# Fitting a nanobody to a bacterial NIPSNAP protein

An arginine projects from a helix amid aromatic and aliphatic side chains, lending charge to a largely oily site. It belongs to the target, a bacterial NIPSNAP domain-containing protein.

Target sequence: MPTVQLRRYEIEDGQMDVFLPYWKKLIEQREKFGFRVVFAYVDETNNDIVWAVEHDGDFAAAEAEYFHSSERAAALIGAPLVMKGIKVGMASRVV

Starting nanobody: ELQLVESGGGLVQAGGSLTVSCAASGFIFSSYIMHWSRQAPGKERELVATIIISGDAFYADTVKGRFTISRDNAKNTLYLQMNSLKPEDTAMYYCARSNYYNDFLGYWGQGTQVTVSG

Predicted complex (target, then binder):
Amino acid sequence: MPTVQLRRYEIEDGQMDVFLPYWKKLIEQREKFGFRVVFAYVDETNNDIVWAVEHDGDFAAAEAEYFHSSERAAALIGAPLVMKGIKVGMASRVV
Amino acid sequence: ELQLVESGGGLVQAGGSLTVSCAASGFIFSSYIMHWSRQAPGKERELVATIIISGDAFYADTVKGRFTISRDNAKNTLYLQMNSLKPEDTAMYYCARSNYYNDFLGYWGQGTQVTVSG
């Protein structure tokens, strides 16, 4: 049963369009470490991006590998620092 | 308890060189990816250089070939050597440590001002 992590990023007003290309670049690199995006939506009312990622194996080990990777470091370069807040949590399916 | 203190900023003429430093404490420095970012007046803060645990370095295109990030793990100190400085490099420069929960930088220092005249 895959482990799922739920993520919410609060973005500075007017900056979502600048942010999303960098978010997508990071996702492409995260996927190389066995992660899959379950869903991703811009919450237009609250100016947030809400998304979930899953992994079949050891989620914590894979996440640590990704966070320390050259791939992530390279993808972060040049990124606009427009995030106001973040919530991250582990998720259980209910339906 | 985590502290990042930048220093070494100042006024420099275009074409000149300057090194800024970041003293780190409150964590195992050698175990973390470290970054330099900058914020020019009226602009968003941007990531300009990253050094990963292996020592490999990555640079924004606007500074590649002119800036060098390095670290001294014995002194818990991060460096940014800036050469061939341009007026466009005028900014507050910030040291940052990676954050496992955030794809965009975790903890930041107070910054050090670099002003390039001419």

All structures here are predicted, and each effect comes from comparing modelled interfaces, with nothing measured. Residues are numbered sequentially along each chain, not by an antibody scheme.

The arginine is R72. At the start, it and target R30 form salt bridges with D103 in the binder's third binding loop, CDR3. Each round alters the incumbent, the best design so far.

## Round 1: I52L

Problem: What happens when binder I52, in CDR2, becomes leucine?

Solution: I52L is predicted to be neutral and is not kept. Isoleucine rests against target S70, whereas leucine only grazes H68, S70 and A73. The position of the side chain's branch seems to matter little.

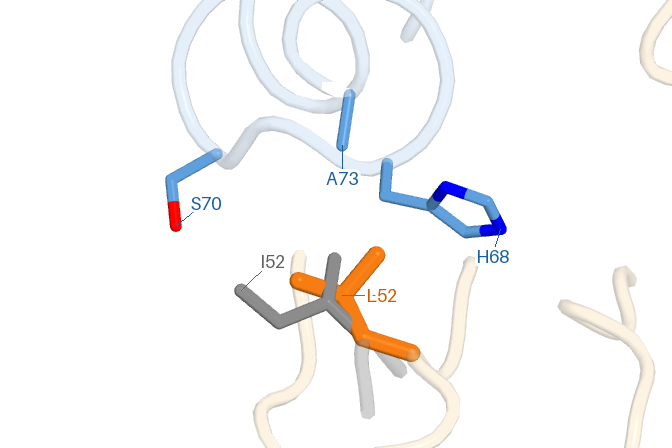
I52L near target H68, S70 and A73, with the old side chain gray, the new one orange and target residues blue. Only one of the repeated predictions is pictured each time, with dashes for its possible hydrogen bonds; some don't hold up in repeat predictions, and the text doesn't count them.

## Round 2: F104V

Problem: How does valine fare in place of binder F104, in CDR3?

Solution: Predicted affinity decreases with F104V, so phenylalanine stays. Its ring occupies a hydrophobic pocket of target F19, Y22, L26, L76, A79 and M83. Valine may be too short to reach in, although the variant cannot be placed reliably.

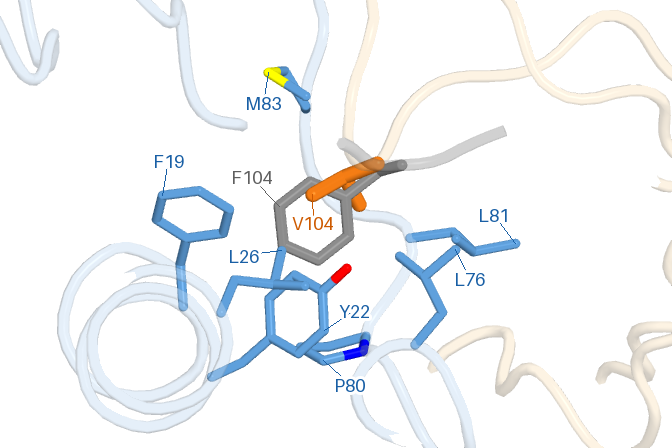
F104V with target F19, Y22, L26, L76 and M83.

## Round 3: F58E and D103I

Problem: What if the binder gains a charge in CDR2 and gives one up in CDR3?

Solution: F58E with D103I is expected to reduce affinity and is discarded. Binder F58 covers target S70, A73, A74 and I77, while D103 pairs with R30 and R72 and hydrogen-bonds to Y9. The variant's placement is uncertain, but either a carboxylate on a mostly nonpolar patch or a hydrocarbon beside arginines could be responsible.

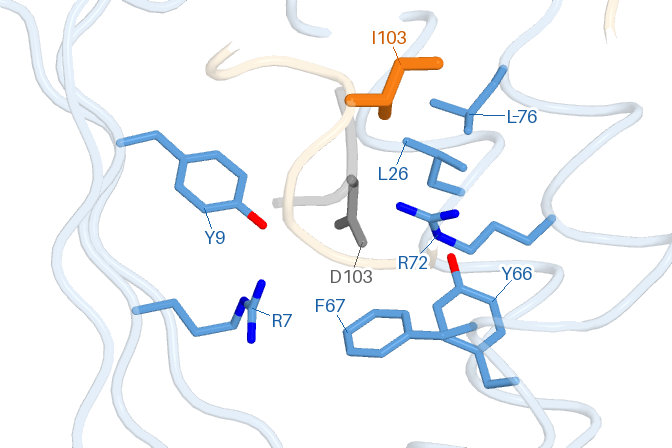
D103I, laid onto the earlier design's pose, near target Y9, L26 and R72.

## Round 4: I33S and Y101D

Problem: What follows from serine at binder position 33, in CDR1, and aspartate at 101, in CDR3?

Solution: The design with I33S and Y101D is predicted to bind more tightly and becomes the incumbent. Binder I33 leans on target H68, whereas serine has no steady partner. Y101 meets target V88 and hydrogen-bonds through its backbone to R7, whereas aspartate only brushes R7, F67, I86 and V88. Binder F104 also loses target Y22. These sparser contacts do not explain the gain, and neither substitution can be credited alone.

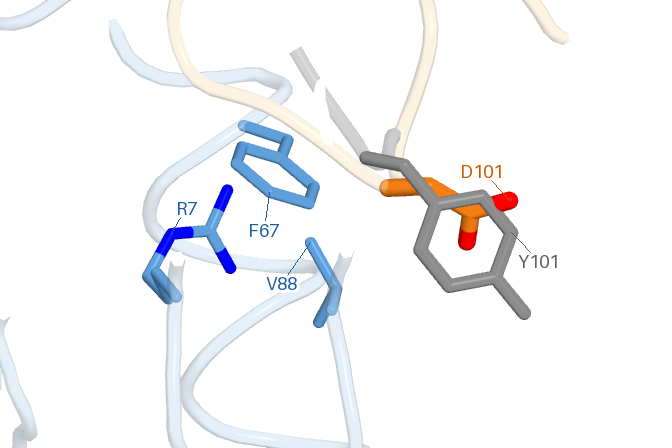
Y101D beside target R7, F67 and V88.

## Round 5: S54T

Problem: Does an extra methyl group matter at binder position 54, in CDR2?

Solution: S54T leaves predicted affinity about the same, and the incumbent stands. Neither residue holds a lasting contact with the target, although binder F104 regains target Y22.

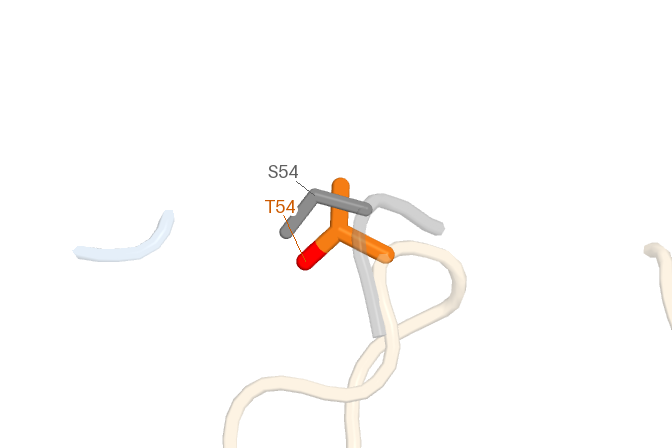
S54T, with no target residue close enough to draw.

## Round 6: S33Y and I53T

Problem: How do tyrosine at binder position 33 and threonine at 53, in CDR2, work together?

Solution: S33Y with I53T is predicted to be strongly deleterious and is dropped. In the incumbent, S33 has no stable partner and I53 lies against target H68. No dependable arrangement emerges for the variant. Tyrosine might crowd the interface, or threonine might weaken the packing on H68.

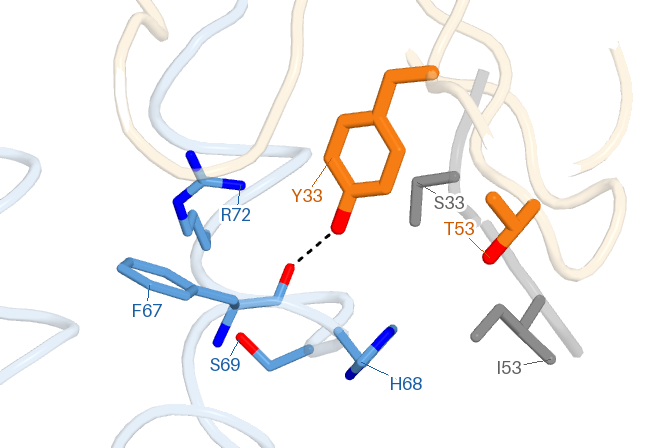
S33Y and I53T near target F67, H68, S69 and R72.

## Round 7: Y59W

Problem: What does a larger ring do at binder position 59, in CDR2?

Solution: Y59W is expected to have little effect on affinity and is not adopted. Both rings merely skim target I77. Binder N102 picks up target M83, and F104 picks up Y22 and W23, without evident benefit.

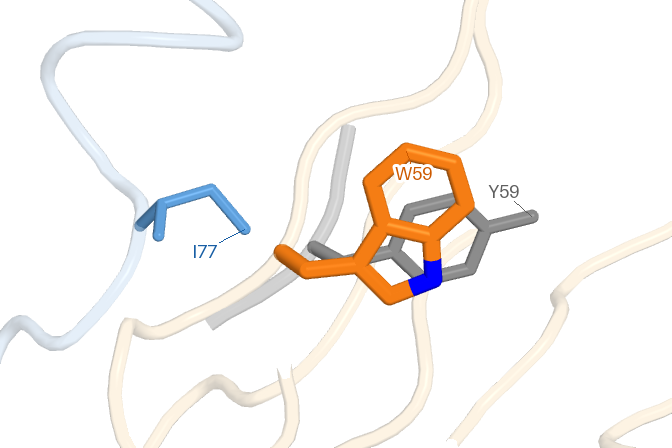
Y59W beside target I77.

## Round 8: D101G

Problem: What if binder position 101 has no side chain?

Solution: Predicted affinity increases with D101G, which joins S33 in the incumbent. Aspartate's glancing contacts give way to a backbone hydrogen bond with target R7. Binder F104 recovers target Y22, and binder L105 meets G85. The original tyrosine also bonds to R7, so glycine may help by allowing that bond while letting the loop settle more freely.

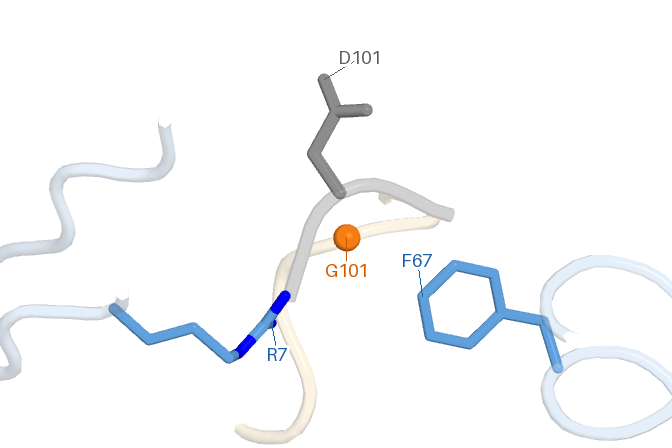
D101G with target R7 and F67.

## Round 9: S33P

Problem: How does the binder respond to proline at position 33?

Solution: S33P is predicted to be beneficial and is carried forward with G101. Serine by now just reaches target F67, whereas proline packs against it. Binder Y32 also gains F67, T50 gains A73 and F58 gains I77, while L47 loses I77 and Y100 loses H68. Proline plausibly offers the aromatic ring a compact surface and steadies CDR1.

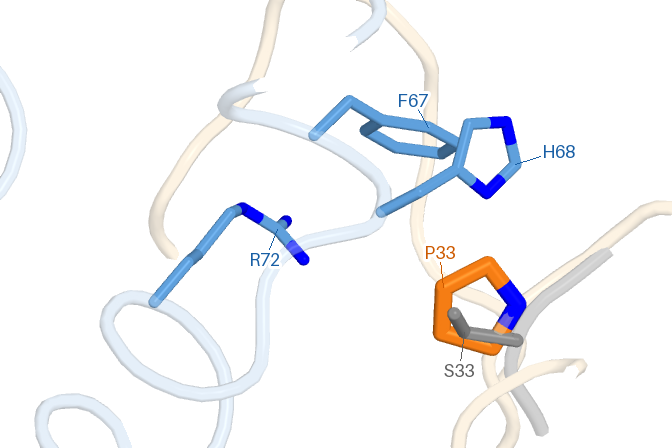
S33P near target F67, H68 and R72.

## Round 10: Y32M and I52F

Problem: What comes of removing a ring from the binder's CDR1 and adding one to CDR2?

Solution: With Y32M and I52F, the design is predicted to bind far more weakly, so the incumbent remains. Binder Y32 rests on target F67, and I52 on S70, but the variant's contacts are unresolved. Lost aromatic packing, excess bulk near S70, or both could be the cause.

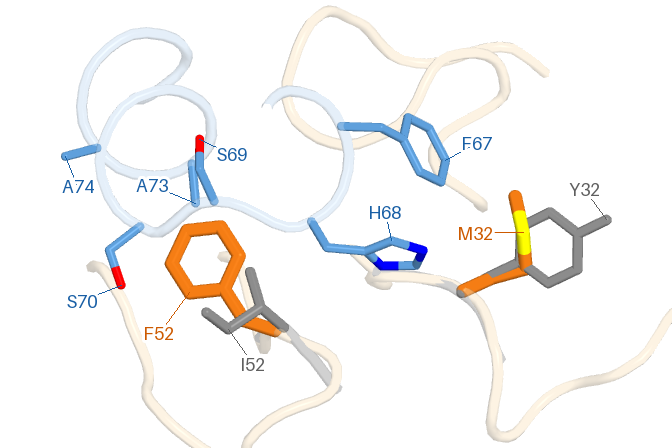
I52F and Y32M, laid onto the earlier design's pose, near target F67, H68, S70 and A73.

## Round 11: F58P and D103F

Problem: What is the effect of proline at binder position 58 with phenylalanine at 103?

Solution: F58P with D103F is expected to reduce affinity sharply and is rejected. Proline keeps target A73, A74 and I77 but loses S70. F103 lies against target L76, giving up aspartate's salt bridges to R30 and R72 and its hydrogen bond to Y66. Binder R45 and S98 lose hydrogen bonds too, though D56 gains one. The missing charge pairing is a likely contributor, but it is not tested alone.

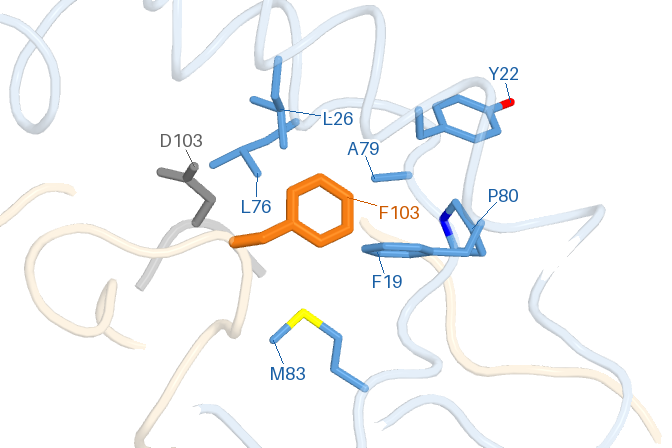
D103F with target F19, Y22, L26 and L76.

## Round 12: P33V

Problem: How does valine compare with proline at binder position 33?

Solution: Predicted affinity decreases greatly with P33V, and proline is retained. Valine only brushes target F67 and H68. Binder Y32 loses F67 and S98 loses its hydrogen bond to R72, although L47 regains I77. This suggests that proline's shape and backbone constraint matter more than nonpolar character alone.

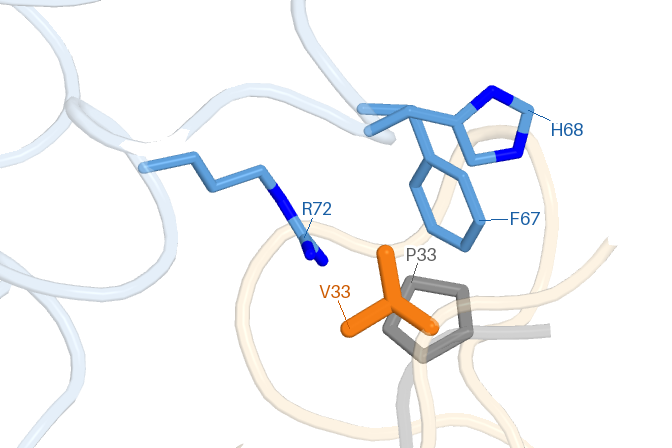
P33V beside target F67, H68 and R72.

## Round 13: F104M

Problem: What happens when methionine replaces binder F104?

Solution: F104M is predicted to be neutral, and the incumbent is unchanged. Phenylalanine's pocket now includes target Y9 and W23, yet methionine keeps only M83. Binder D103 gains target Y9 but loses its bridge to R72. The contacts do not explain this tolerance, though a long, flexible chain may suit the pocket better than valine does.

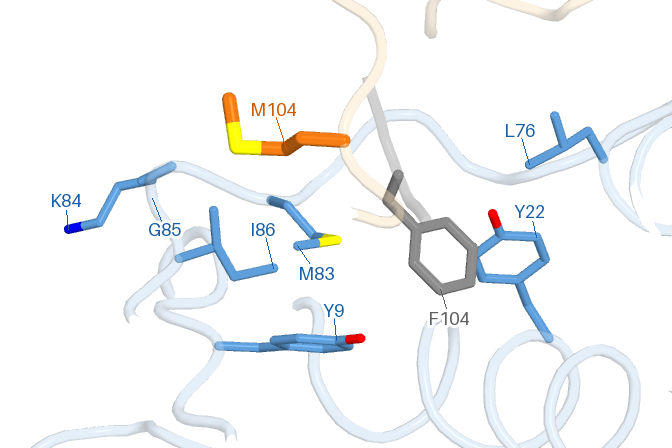
F104M with target Y9, Y22, L76 and M83.

## Round 14: N102R

Problem: What does a positive charge do at binder position 102, in CDR3?

Solution: Predicted affinity holds roughly level with N102R, which is set aside. Both residues lean on target I86, and a new salt bridge from binder D103 to target R7 brings no clear advantage.

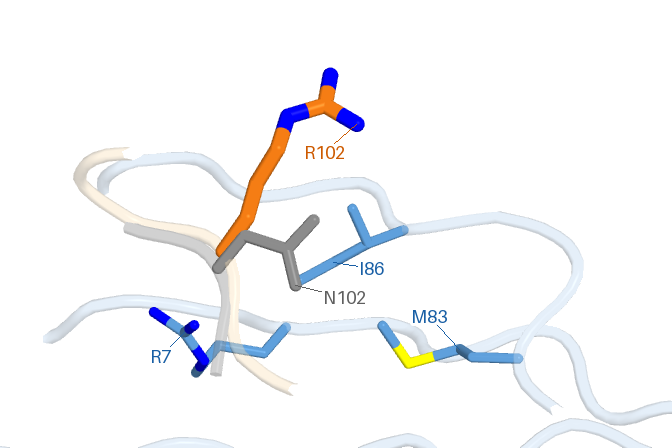
N102R near target R7, M83 and I86.

## Round 15: N99E and Y100P

Problem: How does the binder's CDR3 take to glutamate at 99 and proline at 100?

Solution: The design with N99E and Y100P is predicted to bind about as tightly as the incumbent, which stays. Either residue at 99 only skims target F67 and R72. Proline keeps tyrosine's contact with F67 and loses A64, which appears dispensable in this pairing.

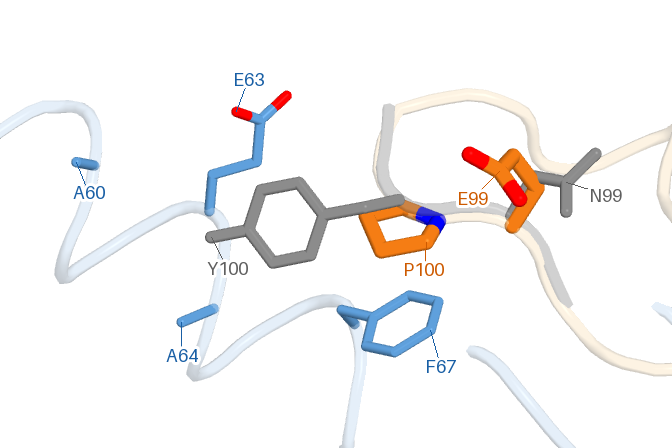
Y100P and N99E with target A60, E63, A64 and F67.

## Round 16: F58L

Problem: What if binder F58 becomes aliphatic?

Solution: F58L is predicted to be deleterious and is not kept. Leucine holds target A73 and A74 but misses S70 and I77. The broader ring probably spans this helix face better.

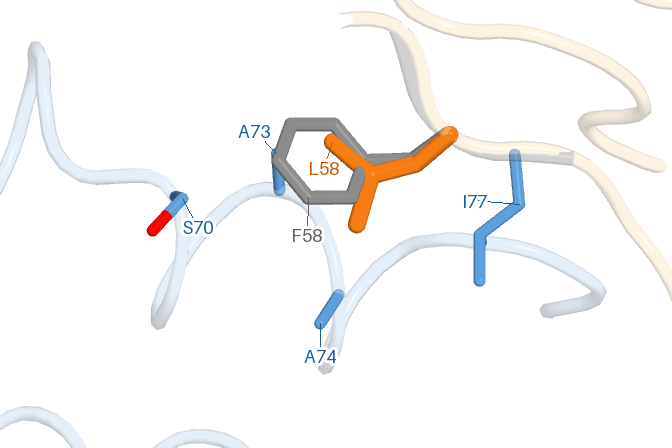
F58L beside target S70, A73, A74 and I77.

## Round 17: I53L

Problem: Does branching matter at binder position 53?

Solution: I53L is expected to leave affinity much as it is, so isoleucine remains. Both isomers sit against target H68, apparently offering similar nonpolar surfaces.

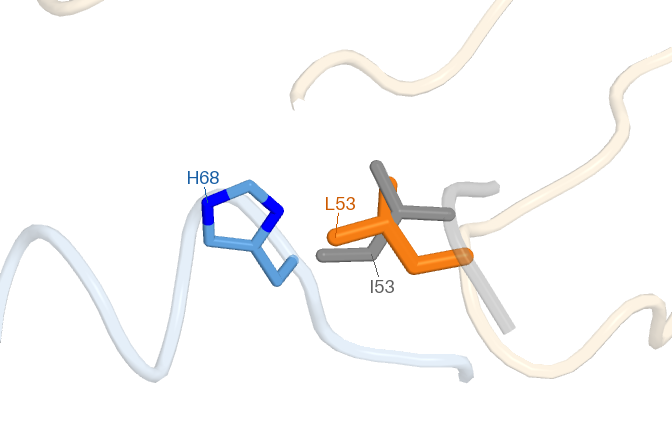
I53L beside target H68.

## The resulting design: I33P and Y101G

The overall best is the incumbent from round 9: ELQLVESGGGLVQAGGSLTVSCAASGFIFSSYPMHWSRQAPGKERELVATIIISGDAFYADTVKGRFTISRDNAKNTLYLQMNSLKPEDTAMYYCARSNYGNDFLGYWGQGTQVTVSG

It differs from the start by I33P and Y101G and is predicted to bind far more tightly, with moderate confidence in the modelled interface.

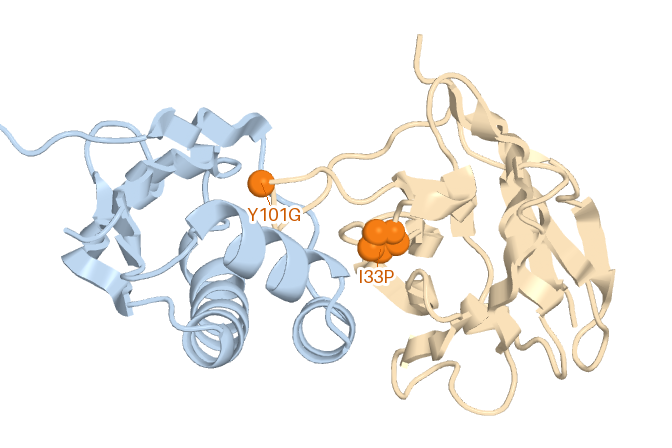
The final complex, with the target pale blue, the binder pale orange and the changed positions, I33P and Y101G, as orange spheres.

## What this target wants

In CDR3, the predictions favor aspartate at binder position 103, facing target R30 and R72, and phenylalanine or methionine at 104, by the hydrophobic pocket. Glycine suits 101, where the backbone bonds to target R7.

Along the target's helical surface, they favor proline at binder position 33, packing with Y32 on target F67, and phenylalanine at 58, spanning target S70 to I77. Isoleucine or leucine serves at 52 and 53. The binder's framework residues R45 and L47 add backbone hydrogen bonds to the target's G78–L81 loop, while positions 54, 59, 99, 100 and 102 tolerate the substitutions tried.

The predictions argue against valine at 33 or 104 and leucine at 58. Hydrophobic replacements for D103, aromatic bulk at 33 or 52, and loss of the Y32 ring also look risky, although that evidence comes only from paired substitutions.